Researcher: The target is an LSM domain protein, with this sequence: MTYDEVKRFLHKKIIVTDIDGNRIKGIFTNTVSEYDTSSGKEEIELDAGKVFYGIPLDEIKDIIEIK

The starting nanobody, numbered sequentially along its chain, is: EVQLLESGGGLVQAGDSLRLSCAASGRDPSSYTMGWFRQAPGKEREFVAAIVWRRGITYYADSVKGRFTISRDNAKNTVYLQMNSLKPEDTAIYYCAAAEPPDIDKFTDPSYVDYWGQGTQVTVSS

Backbone model:
């Protein structure tokens, strides 16, 4: 996905479906530029409670908002 | 069939930084999740951070988020843990770990880890 496609989900509770079909649930807390990530790619930050994820945008197939 | 060689532990003061390294040998790590666990005396081994090697997906325990950063070097088959703003409660033996779990988040459970390093002591004094 692109930044323009993901930005509307910022601060929302979401499910990310990655390109392999894995589903990761959490709150979309931040975007991180490619210069600040270990991947060298733009990422989203996802708060899943006990764990925080950094997911490169090109690893994301789809996002849905949940309550 | 995978060997994990850790380095970089030591004694530091609260607020200091330290970088741990874990070199993988025996197999190409490209299909693995690699990461770090830690164990304080009298406590269970707990998840710290992981990276899905091929995809670059990273994840962190809540207690270290914003202070620790995991990264990899493909050319050296090495994972790094940059630990900033260290606290006395970060004192533990830090273990490198590797696995190919069916779900991304299962690596946080030590029972799903396939390979462990020897451990490196990190001690943070107040």

Modeller: Every structure and effect described here is computed, with each outcome resting on how a structure prediction model rates the interface, and nothing is measured.

Researcher: The first step combines T58I and Y59Q in the binder's CDR2. T58 makes a backbone hydrogen bond with target G54, and Y59 rests against target V51 and Y53. What happens?

Modeller: Predicted affinity falls sharply, with no reliable binding pose. Losing the tyrosine ring may remove useful packing, though either mutation could be responsible. The starting design remains the parent sequence.

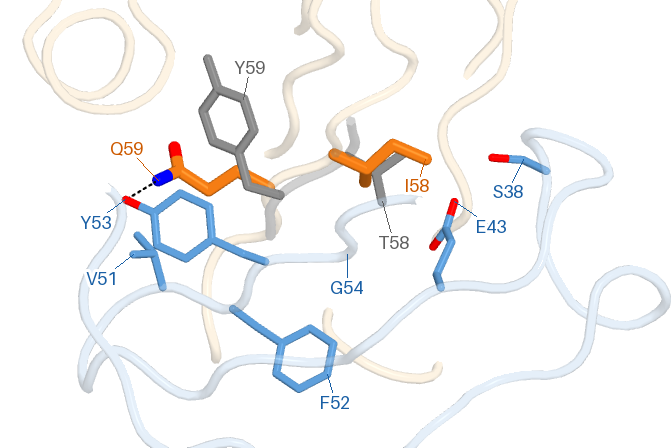
T58I and Y59Q near target V51, Y53 and G54, with old side chains gray, new ones orange and target residues blue. These views use one predicted model apiece and draw its polar contacts as dashes; only those that persist from model to model count as bonds in the text.

Researcher: What about G56A with T58F? Binder G56 only grazes target S39, E43, G54 and P56, beside T58's backbone bond.

Modeller: The pair is far less likely to bind, by the model, and has no trustworthy placement. Both mutations add bulk, and glycine may permit a turn that alanine strains, but their effects cannot be separated.

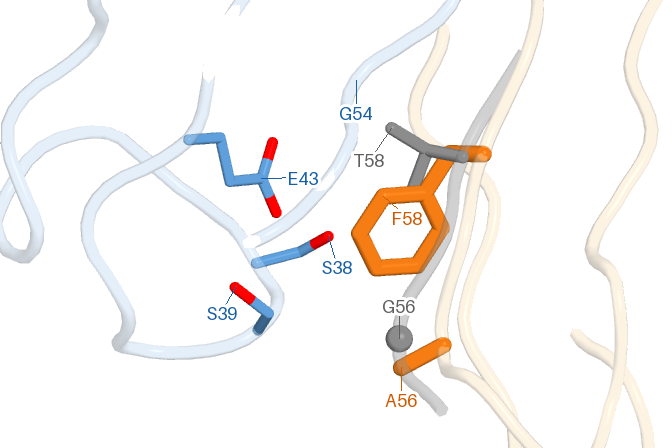
G56A and T58F near target S39, E43 and G54.

Researcher: Binder R55 in CDR2 forms salt bridges with target D18, D20 and E59. How does R55Y fare?

Modeller: The modelled interface deteriorates badly, and the pose becomes uncertain. Tyrosine has no positive charge, so it probably leaves those three clustered acids without a counterion.

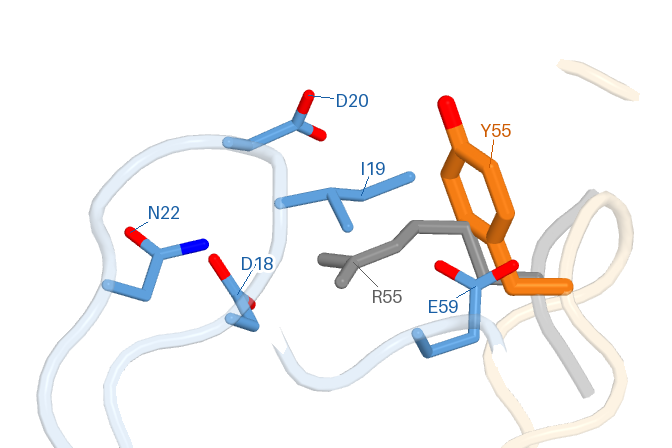
R55Y, overlaid on the parent's pose, near target D18, D20 and E59.

Researcher: Next are S30R and S31T in CDR1, where neither serine keeps a regular contact with the target.

Modeller: Predicted affinity is lower, and no dependable pose emerges. The contacts do not explain this.

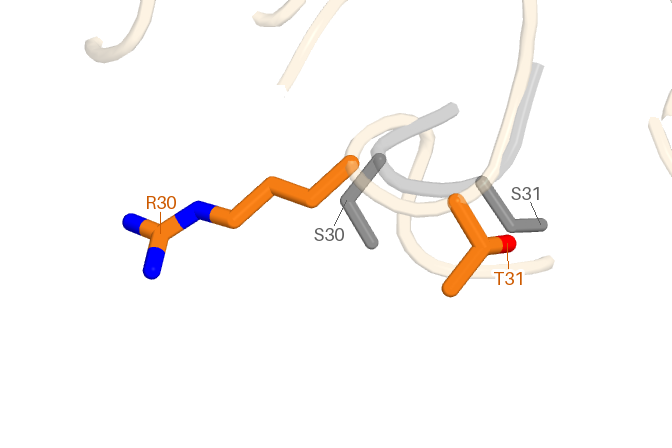
S30R and S31T, with no target residue close enough to draw.

Researcher: In CDR3, binder I104 lies against target N22. What does I104F do?

Modeller: Predicted affinity is essentially unchanged. The ring reaches target N22, I24 and Y53, and binder F47 gains contact with target V51. There seems to be room for a larger side chain without a clear benefit, so I104 stays.

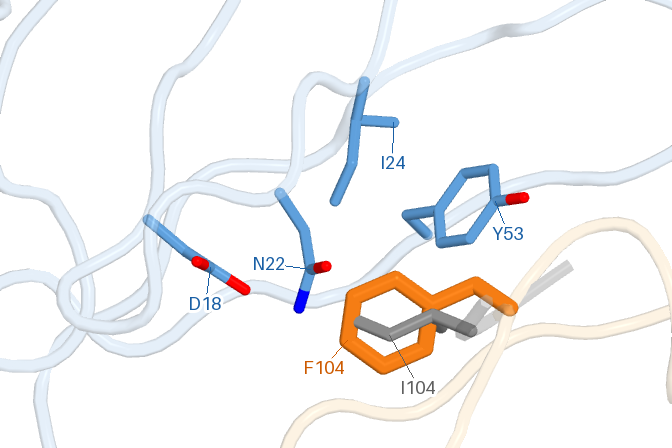
I104F near target N22, I24 and Y53.

Researcher: And I57L? This CDR2 isoleucine sits against target I55.

Modeller: That variant is less likely to bind, by the model, which cannot place it with confidence. Leucine is just as large but branches farther from the backbone, so shape probably matters here beyond hydrophobicity.

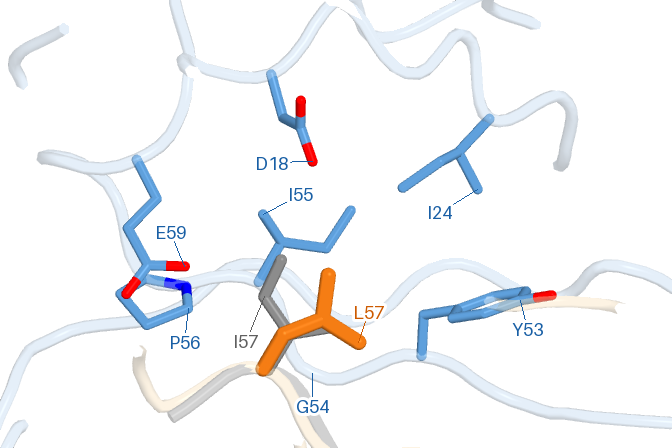
I57L near target I24, I55 and E59.

Researcher: What if T58, with its backbone bond to target G54, takes the mutation T58W?

Modeller: The modelled interface holds about level. Tryptophan keeps that bond, lies against target E43 and G54, and hydrogen bonds to E43, while binder I70 loses its backbone hydrogen bond to target S38. Gains and losses may cancel, and the parent sequence stands.

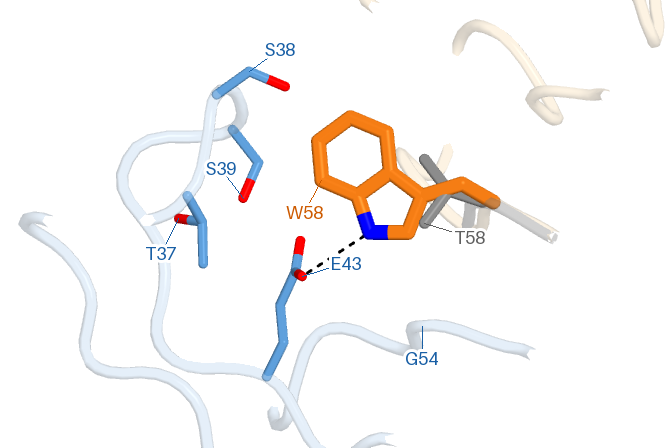
T58W near target S38, E43 and G54.

Researcher: Binder D105 in CDR3 just brushes target Y53. Does D105N matter?

Modeller: Predicted affinity hardly moves, and the mutation is not kept. Asparagine only skims target R23 and Y53, suggesting that the negative charge contributes little here.

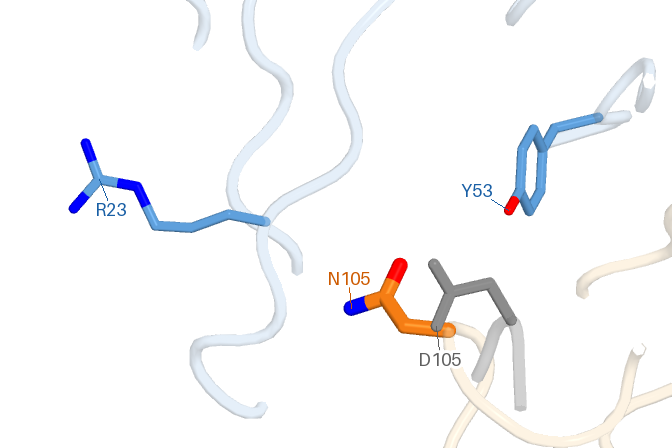
D105N near target R23 and Y53.

Researcher: How about T58I alone, again at the residue backbone-bonded to target G54?

Modeller: Predicted affinity decreases, and the pose is unreliable. Isoleucine branches like threonine but lacks its hydroxyl, so this spot near target E43 may prefer some polarity. The loss is smaller than with Y59Q included, which suggests that glutamine did its own damage.

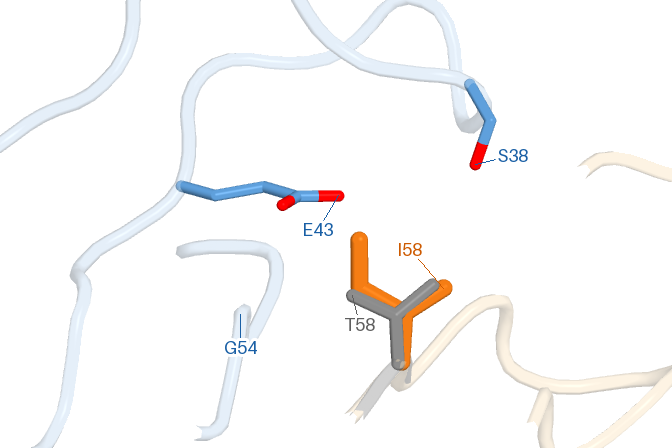
T58I near target S38, E43 and G54.

Researcher: The next step is I57F, replacing the binder isoleucine that touches target I55.

Modeller: Predicted affinity is much lower, with no convincing pose. Together with the leucine result, this suggests a snug site that suits isoleucine's shape and has trouble accommodating a ring.

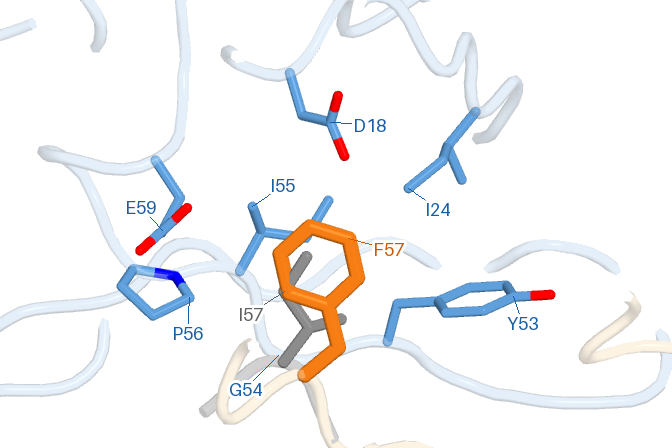
I57F near target I24, I55 and E59.

Researcher: Back at the binder arginine that bridges target D18, D20 and E59, what does R55K give?

Modeller: Predicted affinity increases greatly, and this becomes the parent sequence. Lysine retains all three salt bridges, while contact with target V51 passes from binder Y59 to F47. Its compact charged tip may fit among the acids better than arginine's broad one, though the contacts alone do not explain so large a gain.

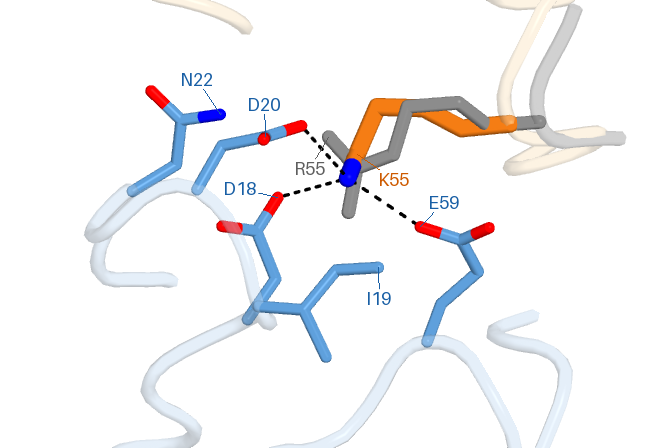
R55K near target D18, D20 and E59.

Researcher: On that parent, what about G56R? The glycine has only glancing contact with target S39, E43, G54 and P56.

Modeller: The modelled interface deteriorates, even though arginine lies against target S39 and hydrogen bonds to its backbone. Those contacts may not repay the loss of glycine's backbone freedom.

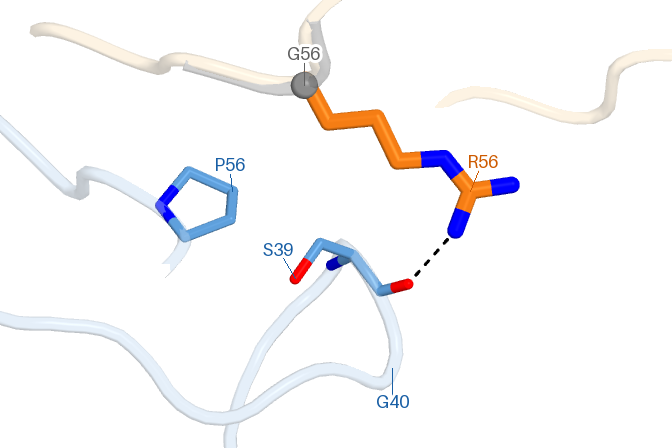
G56R near target S39, G40 and P56.

Researcher: Binder Y59 now rests on target Y53. What comes of Y59R?

Modeller: By the model, it is much less likely to bind, and no pose is well supported. As with glutamine, a flexible polar side chain seems a poor substitute for a ring on this hydrophobic patch.

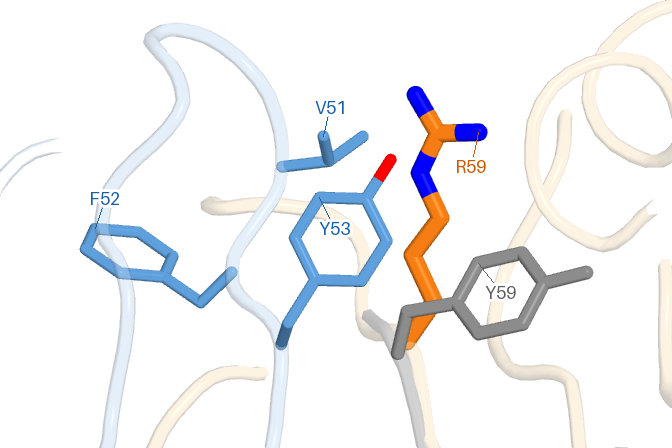
Y59R near target V51, F52 and Y53.

Researcher: T58 still has its backbone bond with target G54. How does T58H compare?

Modeller: Predicted affinity is higher, so H58 joins K55 in the parent sequence. Histidine keeps the bond and settles against G54, while binder I57 gains contact with target I24. A modest polar ring plausibly adds packing while keeping the polarity isoleucine lacks, without tryptophan's bulk.

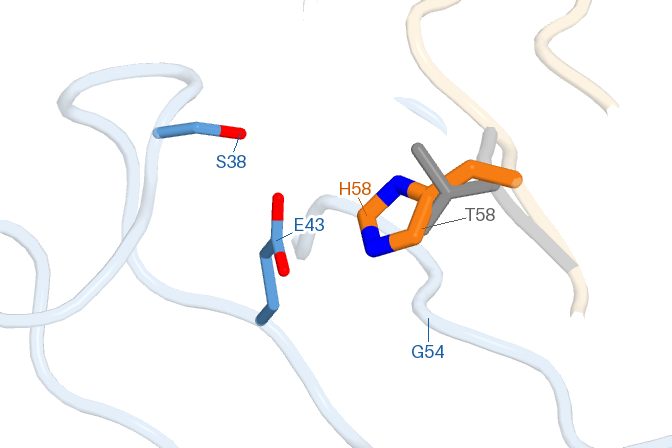
T58H near target S38, E43 and G54.

Researcher: Now P102D with T108I in CDR3. P102 has no lasting target contact, and T108 scarcely reaches target V51.

Modeller: The design is about as likely to bind as before, by the model, and neither mutation is kept. Binder I108 leans on V51, while D102 finds no stable partner. The added contact may be too peripheral to matter.

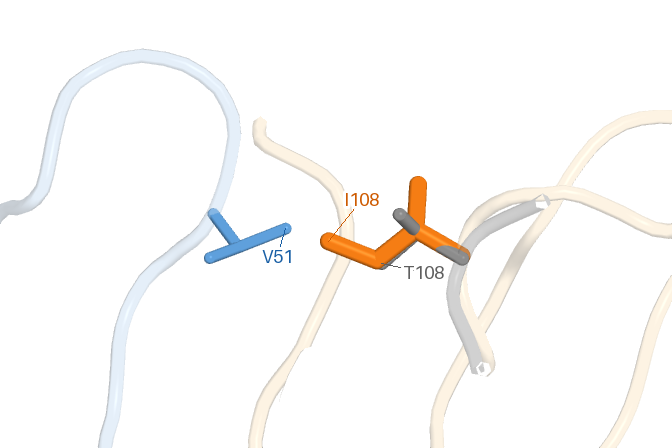
T108I near target V51.

Researcher: Binder R54 in CDR2 has a salt bridge with target D20. What is the effect of R54K?

Modeller: Predicted affinity stays much the same, although lysine holds no consistent target contact. That bridge therefore looks dispensable, perhaps because binder K55 already pairs with D20. The parent sequence keeps R54.

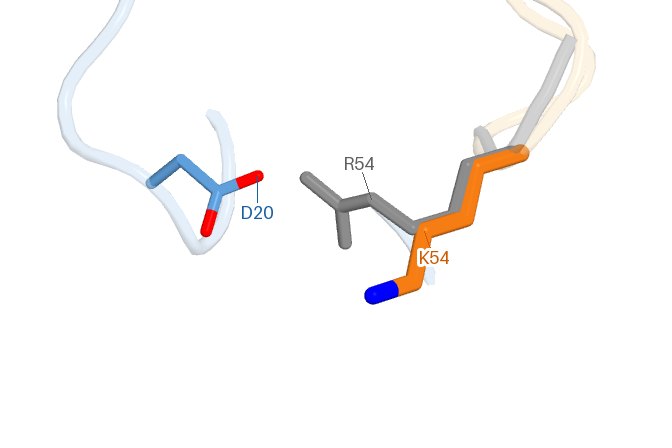
R54K near target D20.

Researcher: What about G56D with I104T? G56 lightly touches target G54 and P56, and I104 lies against target N22.

Modeller: The modelled interface deteriorates severely. Binder D56 meets target S39, and T104 contacts target I24 and makes a backbone hydrogen bond to Y53. Binder H58 gains a hydrogen bond to target E43, but K55 loses its salt bridge with target E59, and I57 leaves I24. An acid beside K55 could disturb its charge pairing, though I104T may share the blame.

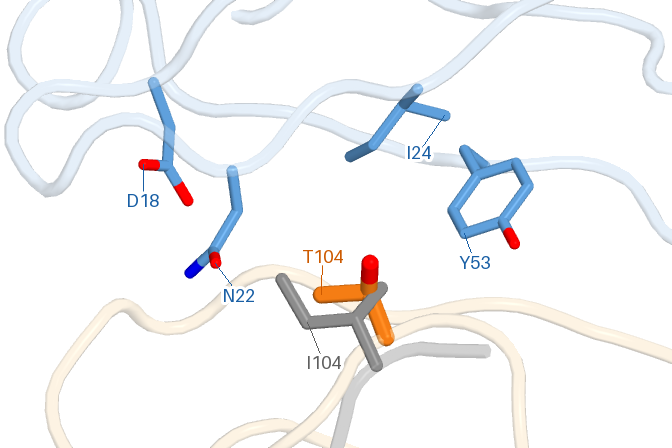
I104T near target N22, I24 and Y53.

Researcher: The next step pairs D105F with F107L. Neither CDR3 residue has a persistent target contact in this parent.

Modeller: The modelled interface improves, and both mutations enter the parent sequence. F105 covers target V51, while L107 makes no regular contact. Binder Y59 regains V51, and I104 gains a backbone hydrogen bond to target Y53. In exchange, binder F47 leaves V51, I57 leaves target I24, and D62 loses its backbone bond with target K50. Hydrophobic cover for V51 is a plausible reason, but L107 could help by reshaping the loop.

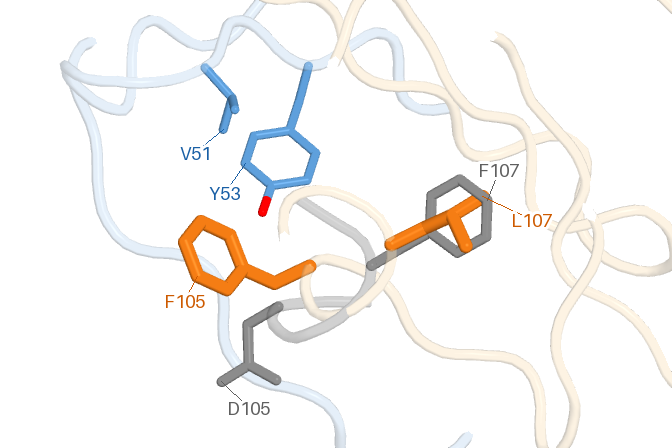
D105F and F107L near target V51 and Y53.

Researcher: And Y59F with F105G? Both binder rings touch target V51, and Y59 also touches target Y53.

Modeller: Predicted affinity decreases. F59 keeps only Y53, which G105 merely grazes. Binder H58 loses a hydrogen bond to the backbone of target G54, and I104 loses its hold on target I24 and Y53. Binder D62 and I70 recover backbone bonds to target K50 and S38. Uncovering V51 may be the main cost, though neither mutation is isolated.

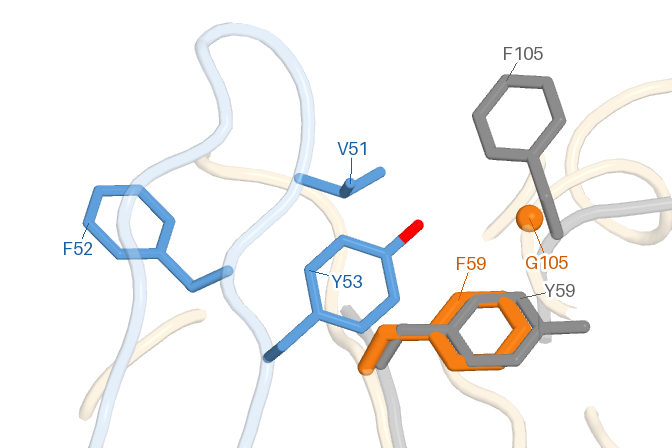
Y59F and F105G near target V51, F52 and Y53.

Researcher: Which design is best overall?

Modeller: The one carrying R55K, T58H, D105F and F107L. It has a confidently modelled interface and much higher predicted affinity than the start. Its sequence is: EVQLLESGGGLVQAGDSLRLSCAASGRDPSSYTMGWFRQAPGKEREFVAAIVWRKGIHYYADSVKGRFTISRDNAKNTVYLQMNSLKPEDTAIYYCAAAEPPDIFKLTDPSYVDYWGQGTQVTVSS

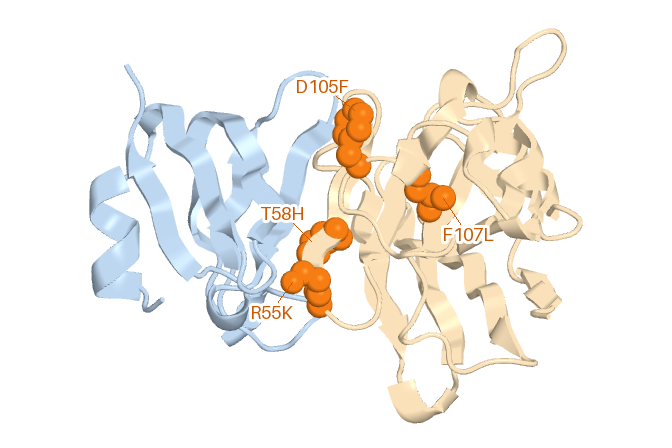
The whole final complex, with the target pale blue, the binder pale orange and side chains that differ from the start as orange spheres.

Researcher: What does this target want from a binder?

Modeller: The predictions favor a positive charge at binder position 55, preferably lysine, facing target D18, D20 and E59. They also favor backbone pairing along the target's strand, from binder H58 to target G54 and from framework Y60 to target F52, with binder D62 and K65 resting on F52. At 58, histidine's small polar ring does best.

Hydrophobic packing completes the modelled interface: isoleucine at binder 57 against target I55, tyrosine at 59 over target V51 and Y53, and isoleucine or phenylalanine at 104 by target N22 and I24. Phenylalanine at 105 over V51 is favored too, though its gain appears only alongside L107.

The predictions argue against losing the charge at 55, putting leucine or phenylalanine at 57, isoleucine at 58, or a flexible polar residue at 59. Glycine is best left at 56, since every variant replacing it has lower predicted affinity, even those that add contacts.